Researcher: Which surface of the target, a DUF1353 domain-containing protein from Mesorhizobium, does the binder cover?

Modeller: Mostly two helical stretches. One runs from Ser82 to Leu87 and offers Ala83, Phe84 and Leu87; the other runs from Leu131 to Phe142 and mixes greasy residues with polar Thr135 and Gln138 and positive Lys132. The binder is a 67-residue minibinder that lays its first two helices there.

Researcher: These are the starting sequences.

Target: MTAGELSRDARQVFMRAALAVKPKPSPAGKPKFLGPPAAVVPFSDWNYYYTRDPLEWHSDTDTNHKVSVPIGFVTDLASIPSAFWTLLPKTASYTYAAIIHDYLYWTQPCSREDADNMLKAVMEELKVAELKIVTIYQGVRFGGEASWTNNAAAKAKGEKRVLKLFPTDMKISWEQWKIEPDVFA
Starting binder: MSPIELIKEFVKIIEQAYKEGKIEEVEEVLDVIIALVDEGKFDLEDARKFVKETGNETLIRLFEEKV

Here is the predicted structure of the unmutated complex.
């Protein structure tokens, strides 16, 4: 298996496994995530996803570190470089860590280092094995600047990532939906 | 951090995982190294060099199987 095949397949493999469990009202075993469990819905391309519930997180140790991901946030989870997706346990809770990180990379309310530190904190709270946390953290420190810079450029050109209208057609891709009039908040 | 510095860091991680008997984690981090080589982020010969420098025949064999 080539690295390119592994990278693309690994993220999609992860998401297909994580989303195979039907959305539920709450992951009761996740006391740090406020609000209902986030339902995450794939576009037909399985490269882009959107949230159907809010996802909220806060740090136990730094009261300034909190994240509220709105309903309708569209993400390709690219803030974690593709190579690292094999390290993540294929469960819905680790999808939340990736979504929080991508949201921070899109909104940029803090430094990229702060966003990466919040990813690390979420993974620690989710009990990811320490060696995997270190590997993923170094990966985003090494490879995250391009995603961060590209997001800033896309935002400056007017790209929107929060939907107010959701597709009803199961066959619609992100590329098709994003050009519909008035779909963004 | 440079690509060489990151390769060295990942090699330290696989050495630690190996010492702890966590062979699945060794293979997972090796997969990451190879993926980054295939994406052009790491130089293959640099990665091979630092894996060989461990002197660990098991790690070297696992690396070469994934190349």
């Amino acid at each position: 298996m080539t690295a390119g095949e592994l990278s693309r397949d690994a993220r999609q493999v992860f998401m297909r496994a994580a989303l195979a469990v039907k959305p539920k009202p709450s992951p009761a075993g996740k006391p740090k995530f406020l609000g209902p469990p986030a339902a995450v819905v794939p576009f037909s391309d399985w490269n882009y996803y959107y949230t159907r519930d809010p996802l909220e997180w806060h740090s136990d140790t730094d009261t300034n570190h909190k994240v509220s991901v709105p309903i309708g946030f569209v993400t390709d989870l690219a803030s974690i470089p593709s190579a690292f997706w094999t390290l993540l346990p294929k469960t819905a809770s680790y999808t939340y860590a990736a979504i929080i990180h991508d949201y921070l990379y899109w909104t940029q309310p803090c430094s990229r280092e702060d966003a990466d530190n919040m990813l690390k904190a979420v993974m620690e709270e989710l009990k990811v094995a320490e060696l995997k946390i270190v590997t993923i953290y170094q990966g985003v420190r090494f490879g995250g600047e391009a995603s961060w810079t590209n997001n800033a450029a896309a935002k400056a050109k007017g790209e929107k990532r929060v939907l107010k209208l959701f597709p009803t057609d199961m066959k619609i891709s992100w590329e098709q939906w994003k050009i519909e009039p008035d779909v963004f908040a | 951090m440079s690509p060489i510095e990151l390769i060295k860091e990942f090699v330290k991680i696989i050495e630690q995982a190996y010492k702890e008997g966590k062979i699945e984690e060794v293979e997972e981090v090796l997969d990451v190294i190879i993926a980054l080589v295939d994406e052009g982020k790491f130089d293959l010969e640099d990665a091979r060099k630092f894996v060989k420098e461990t002197g660990n025949e098991t790690l070297i064999r696992l690396f070469e199987e994934k190349v």

Modeller: Structures and shifts in binding alike are computed here, not measured, so whether any design really binds is unknown. The starting design is the first current lead.

Researcher: Step 1 is E39N, near the end of the binder's helix 2. Glu39 hydrogen-bonds to the target's Ser7. What does the change do?

Modeller: It makes a poorer predicted binder, so the current lead stays. The hydrogen bond goes, and Asn39 only grazes the target's Gly4 and Ser7. Asparagine is shorter and uncharged, which may leave it less able to hold this polar spot.

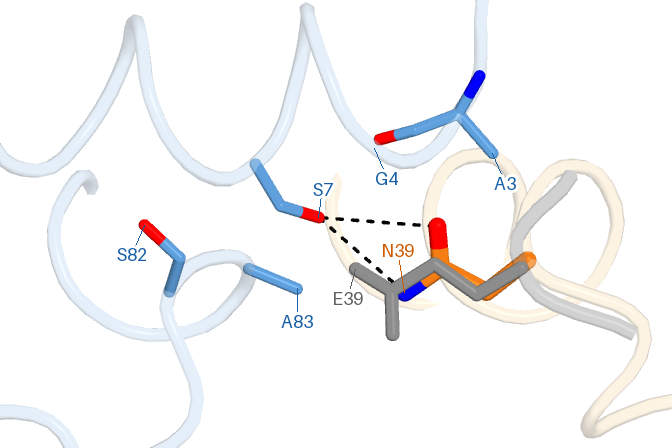
E39N, with the old side chain in gray, the new one in orange and the target's Ser7, Gly4 and Ala83 among the residues in blue. Throughout, dashed lines are the polar contacts of just the one model drawn; the text counts only contacts that most of the models share.

Researcher: Step 2 is V32S/D38S, both on helix 2. Val32 sits against the target's Ala83, Phe84 and Leu87, while Asp38 lightly meets Ala3.

Modeller: Computed binding goes down, and the current lead is kept. Ser32 hydrogen-bonds to the backbone of Ala83 and still touches Phe84, but loses Leu87. Ser38 sits closer to Ala3. Elsewhere, binder Glu25 gains Lys132 and Ile13 loses Leu131. A small polar side chain probably suits the greasy patch less well than valine, though the pair can't be separated.

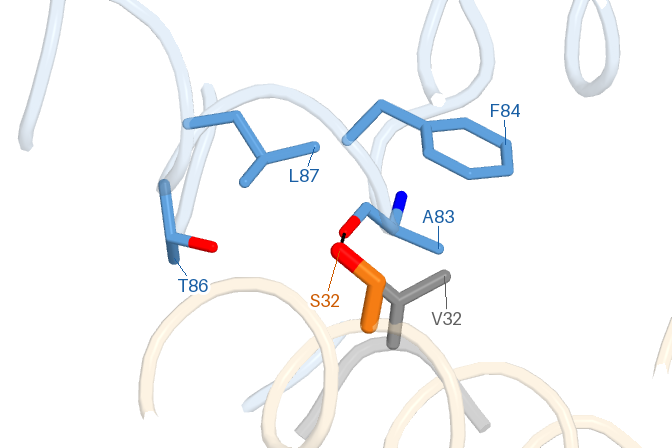
V32S beside the target's Ala83, Phe84, Thr86 and Leu87.

Researcher: Step 3 is F10R, on helix 1, where Phe10 lies against the target's Phe84 and Thr135.

Modeller: The change is computed to be strongly unfavorable, and the current lead stands. The binder is no longer placed with confidence, so Arg10 has no contacts worth reading. A likely reason is that a positive charge replaces a greasy ring beside Phe84.

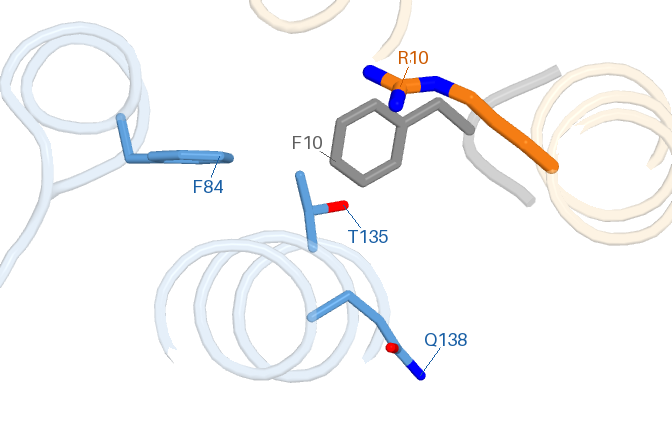
F10R laid onto the earlier design's pose, near the target's Phe84, Thr135 and Gln138.

Researcher: Step 4 is A17F/E28W. Ala17, on helix 1, lightly meets the target's Leu131; Glu28, on helix 2, forms a salt bridge with Lys132.

Modeller: Together they are expected to hurt binding, so neither is carried forward. The binder shifts on the target, and neither new aromatic side chain finds a steady contact there. Tryptophan can't replace the acid's charge pairing with Lys132, which may contribute, but the blame can't be divided.

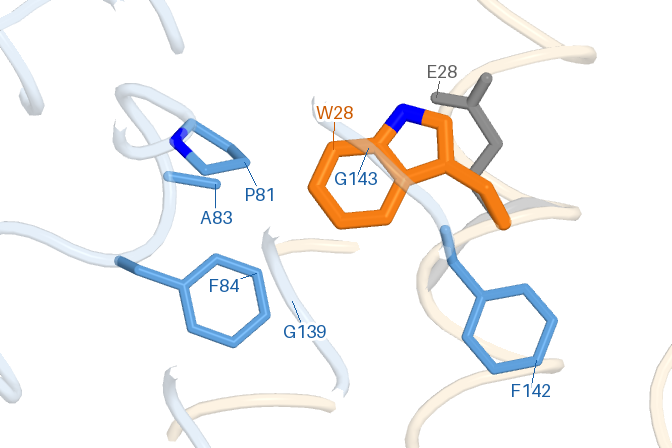
E28W, with the old binder laid onto the new pose, near the target's Pro81, Ala83, Phe84 and Phe142.

Researcher: Step 5 is D31N/L36Q, on helix 2. Asp31 has no steady target contact, and Leu36 rests on Ala83.

Modeller: This is a weaker predicted binder, and the current lead remains. Asn31 still makes no steady contact. Gln36 moves from Ala83 to Phe84, and the binder's Ala35 also loses Ala83. Swapping a greasy side chain for a polar one at 36 plausibly costs something, but the two changes came together.

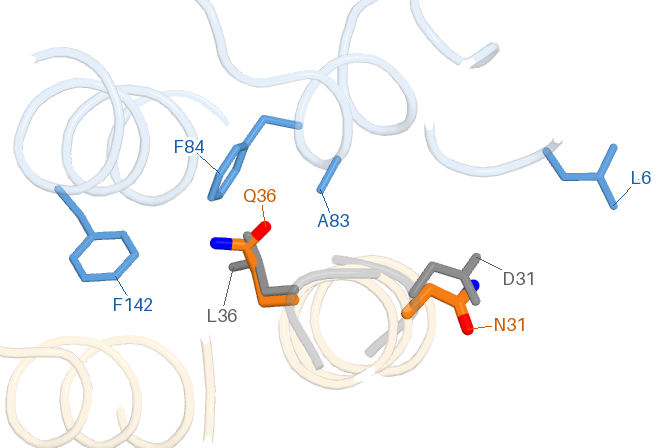
L36Q and D31N, with the target's Leu6, Ala83, Phe84 and Phe142.

Researcher: Step 6 is M1I/A35D. Met1, in the leading loop, brushes the target's Gln138 and Phe142; Ala35, on helix 2, sits against Ala83.

Modeller: Predicted binding falls, leaving the current lead in place. Ile1 actually settles more firmly on Phe142, while Asp35 keeps only a faint touch on Ala83 and Thr86. A charged side chain against a bare alanine seems a poor match, though the pair hides each change's share.

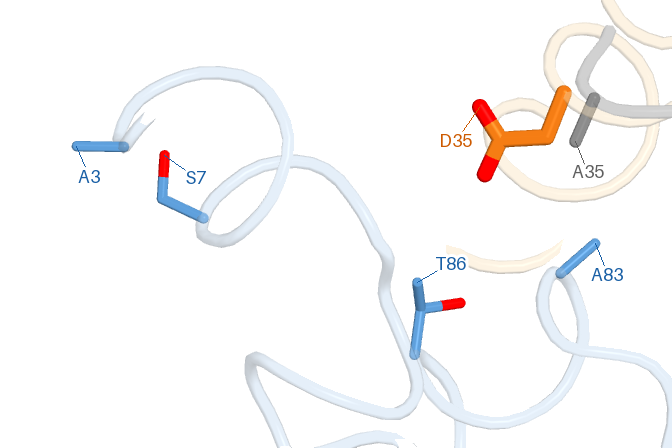
A35D beside the target's Ala83, Thr86, Ala3 and Ser7.

Researcher: Step 7 is L6V/E28N. Leu6, on helix 1, covers the target's Gln138 and Phe142, and Glu28 still has its salt bridge to Lys132.

Modeller: Computed binding drops sharply, and the current lead holds. The model can't place this version confidently, so neither new residue's contacts can be trusted. Valine is smaller than leucine, and asparagine lacks the charge to pair with Lys132; either loss could matter.

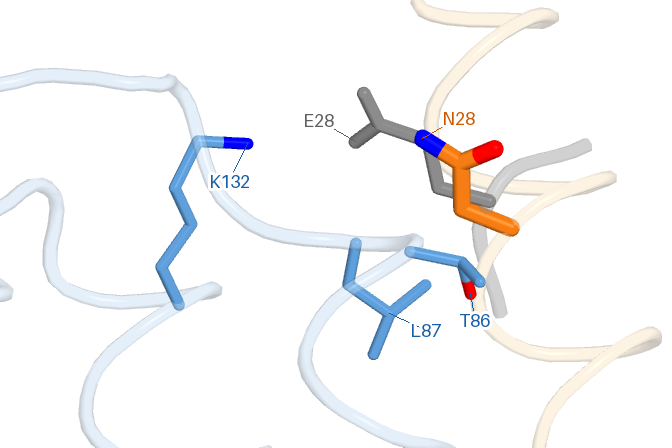
E28N near the target's Lys132, Leu87 and Thr86.

Researcher: Step 8 is V32M/E39L, again on helix 2. Val32 touches the target's Ala83, Phe84 and Leu87; Glu39 bonds to Ser7.

Modeller: It is a far poorer predicted binder, so the current lead is unchanged. The binder takes up a different pose. Met32 reaches Leu87, Leu131, Lys132 and Thr135, and Leu39 lies on Phe84, Gly139, Phe142 and Gly143. These are plentiful contacts, yet they belong to another arrangement, and they don't explain the result.

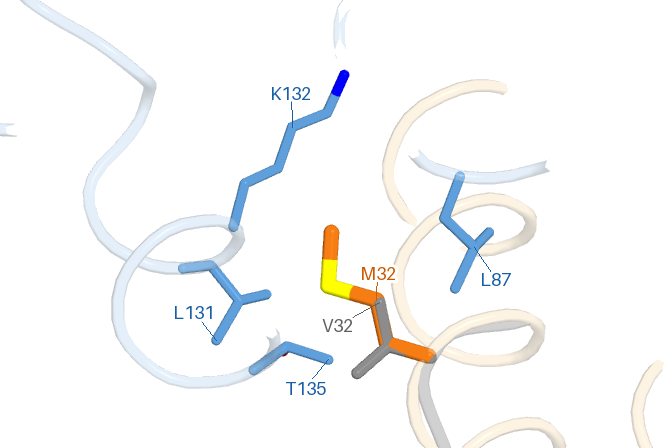
V32M, with the old binder laid onto the new pose, near the target's Leu87, Leu131, Lys132 and Thr135.

Researcher: Step 9 is E9R/A17G, both on helix 1. Glu9 has no steady target contact, and Ala17 only skims Leu131.

Modeller: The pair is computed to be highly favorable and becomes the current lead. Arg9 gains a hydrogen bond to the target's Gln138 and lies against it; Gly17 still just skims Leu131. Binder Ile13 loses Thr135 and Phe42 loses Phe142. Arginine's long polar side chain may suit Gln138, but glycine's share is unknown.

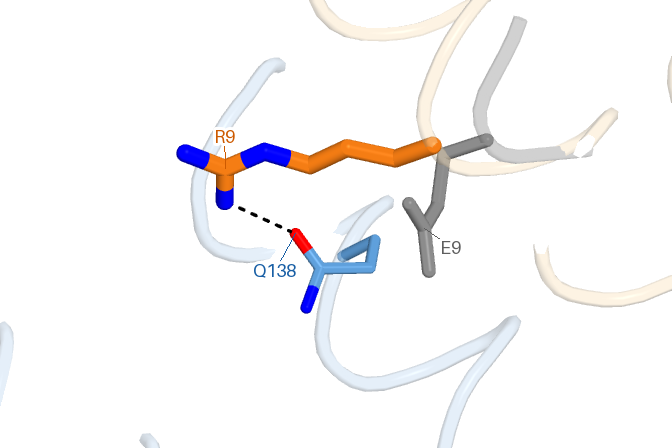
E9R reaching the target's Gln138.

Researcher: Step 10 is S2A/E25R on that new lead. Ser2, in the leading loop, lightly meets Phe142, and Glu25, on helix 2, touches Leu131.

Modeller: It is expected to be a much weaker binder, and the current lead stays. Ala2 keeps the same light touch. Arg25 reaches more of the target, namely Ala129, Leu131 and Lys132, but it brings a positive charge close to positive Lys132. Repulsion there is a plausible reason.

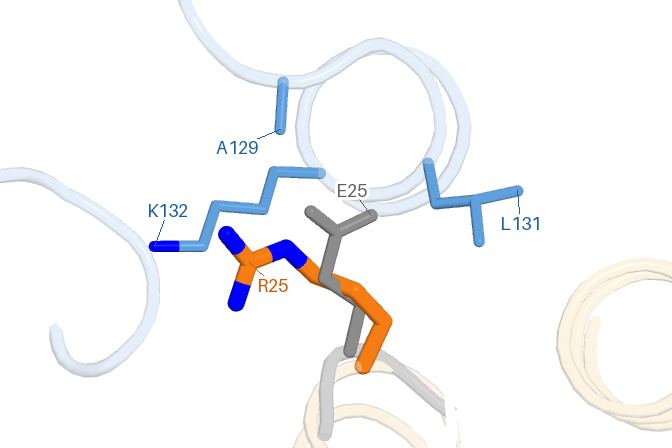
E25R beside the target's Ala129, Leu131 and Lys132.

Researcher: Step 11 is V26F, on helix 2, where Val26 has a slight contact with the target's Leu131.

Modeller: Predicted binding becomes much weaker, so Val26 is retained. Phe26 makes no steady contact with the target, while binder Phe10 gains Gln138. The ring may simply be too bulky for this position, though the contacts don't show why the loss is so large.

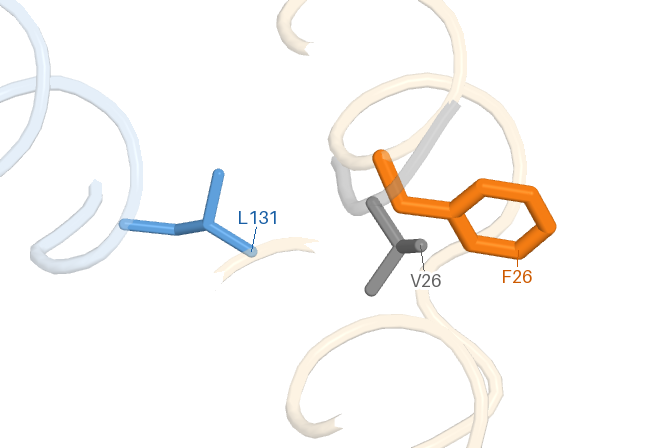
V26F near the target's Leu131.

Researcher: Step 12 is I at 39, written E39I. In the current lead, Glu39 makes only a light contact with Ala83.

Modeller: This change is computed to be very unfavorable, and the current lead keeps its glutamate. Ile39 gains a firmer contact with the target's Ala3, so contact alone doesn't account for the drop. Losing the acid's charge and polarity may be part of it.

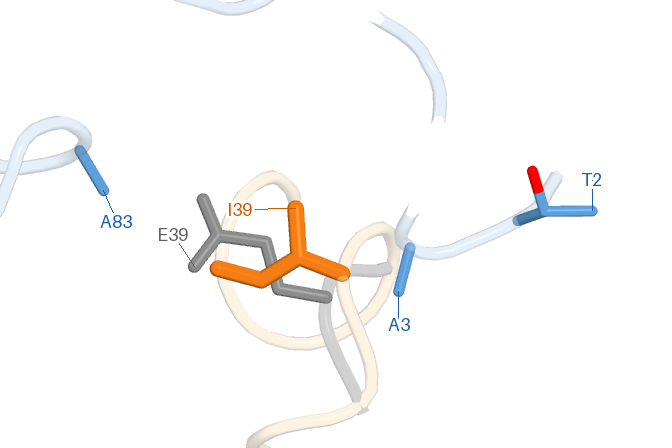
E39I beside the target's Ala3, Thr2 and Ala83.

Researcher: Step 13 is R9V/E25Y. Arg9 holds Gln138, and Glu25 touches Leu131.

Modeller: The result is a much poorer predicted binder, which leaves the current lead as it was. Val9 can't hydrogen-bond through its side chain and only grazes Gln138. Tyr25 adds Lys132 to its Leu131 contact, while binder Ile13 loses Leu131. The missing polar contact at Gln138 may weigh most, but the pair doesn't settle it.

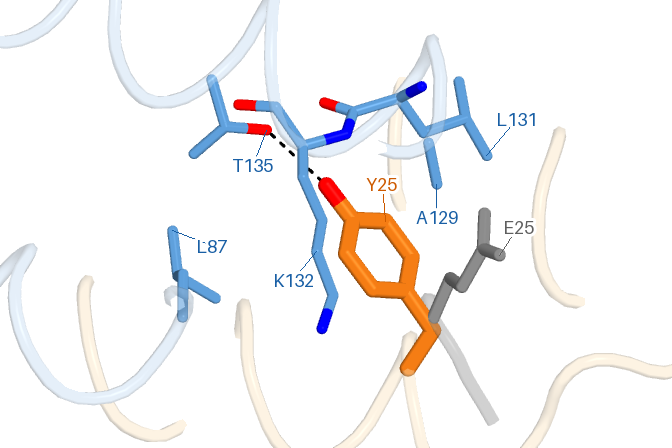
E25Y near the target's Leu131, Lys132, Leu87, Ala129 and Thr135.

Researcher: Step 14 is L6I/E25M. Leu6 lies on Gln138 and Phe142, and Glu25 on Leu131.

Modeller: Computed binding declines, and the current lead is retained. Ile6 keeps both contacts, Met25 adds Lys132, Ile13 gains Thr135 and Phe42 gains Phe142. Nothing in those contacts explains the decline. Removing a negative charge near Lys132 is one possible cause.

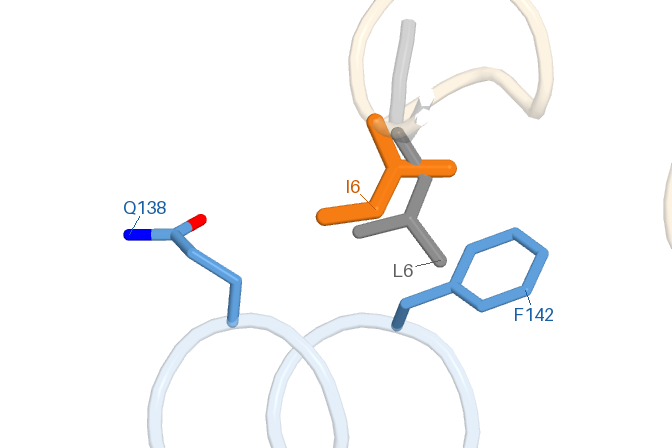
L6I against the target's Gln138 and Phe142.

Researcher: Step 15 is G17I, on helix 1, where Gly17 lightly meets Leu131.

Modeller: It is predicted to hurt, so glycine stays in the current lead. Ile17 does press on Leu131, and Glu25 gains Lys132, but Leu6 loses Gln138 and Ile13 loses both Leu131 and Val134. The bulkier side chain may disturb its neighbours' fit.

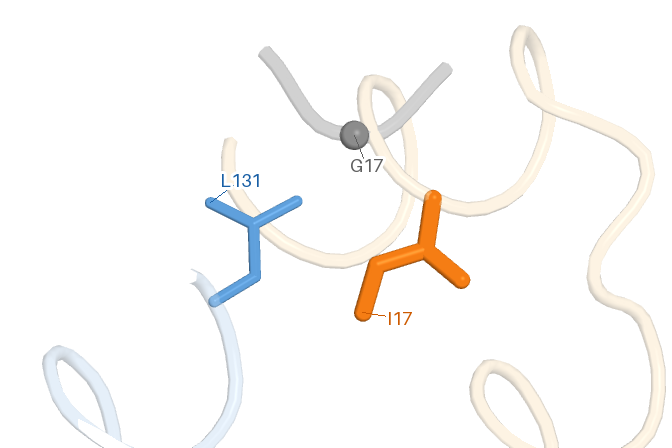
G17I beside the target's Leu131.

Researcher: Step 16 is F10L, on helix 1. Phe10 rests on Phe84 and Thr135.

Modeller: It is a better predicted binder and becomes the current lead. Leu10 gives up Phe84 and only lightly meets Thr135, so the contacts don't explain the gain. Leucine stays greasy but is less bulky, which may ease the fit.

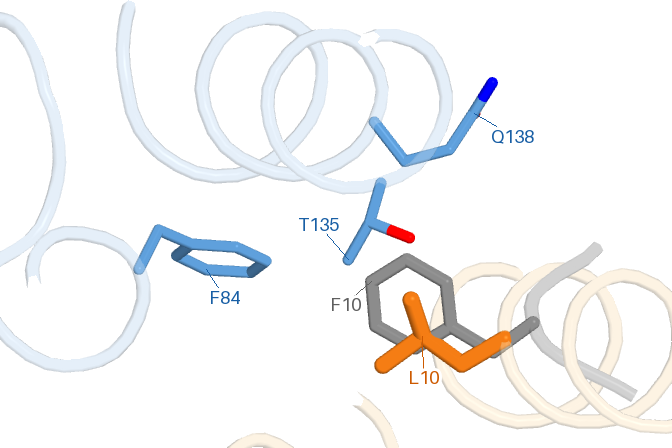
F10L near the target's Phe84, Thr135 and Gln138.

Researcher: Which design is best overall?

Modeller: The one from step 16. It differs from the start by E9R/F10L/A17G and is a far stronger predicted binder.

Final binder: MSPIELIKRLVKIIEQGYKEGKIEEVEEVLDVIIALVDEGKFDLEDARKFVKETGNETLIRLFEEKV

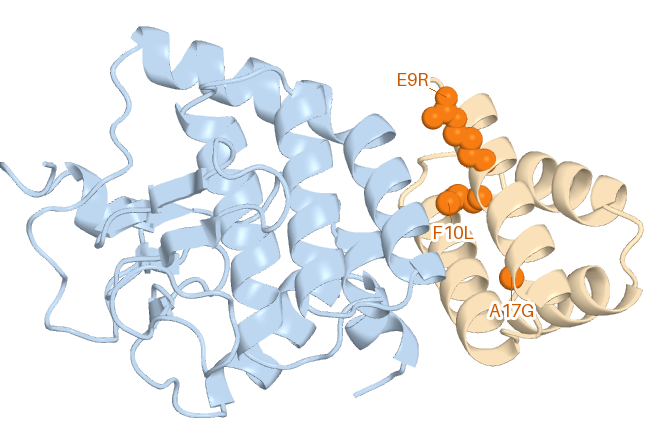
The whole final complex, with the target in pale blue, the binder in pale orange and the side chains that differ from the start as orange spheres.

Researcher: What does this target want from a binder?

Modeller: The predictions favor greasy side chains on helix 1: Leu6 over Gln138 and Phe142, and Ile13 along Leu131, Val134 and Thr135. Position 10 should be greasy and not too large; leucine beats phenylalanine, and arginine fares very badly. Position 9 favors arginine for Gln138, and position 17 a small residue, though their joint gain can't be divided.

On helix 2, Val32, Ala35 and Leu36 cover Ala83, Phe84 and Leu87, and polar swaps there came with losses, always alongside another change. Valine is favored over phenylalanine at 26. Acids are favored at 25 and 28, near Lys132, though every test of them was paired. Glu39 is worth keeping: asparagine and isoleucine each lower predicted binding alone.

What to avoid is positive charge near Lys132, added bulk at 17 or 26, and the assumption that more contacts mean stronger binding.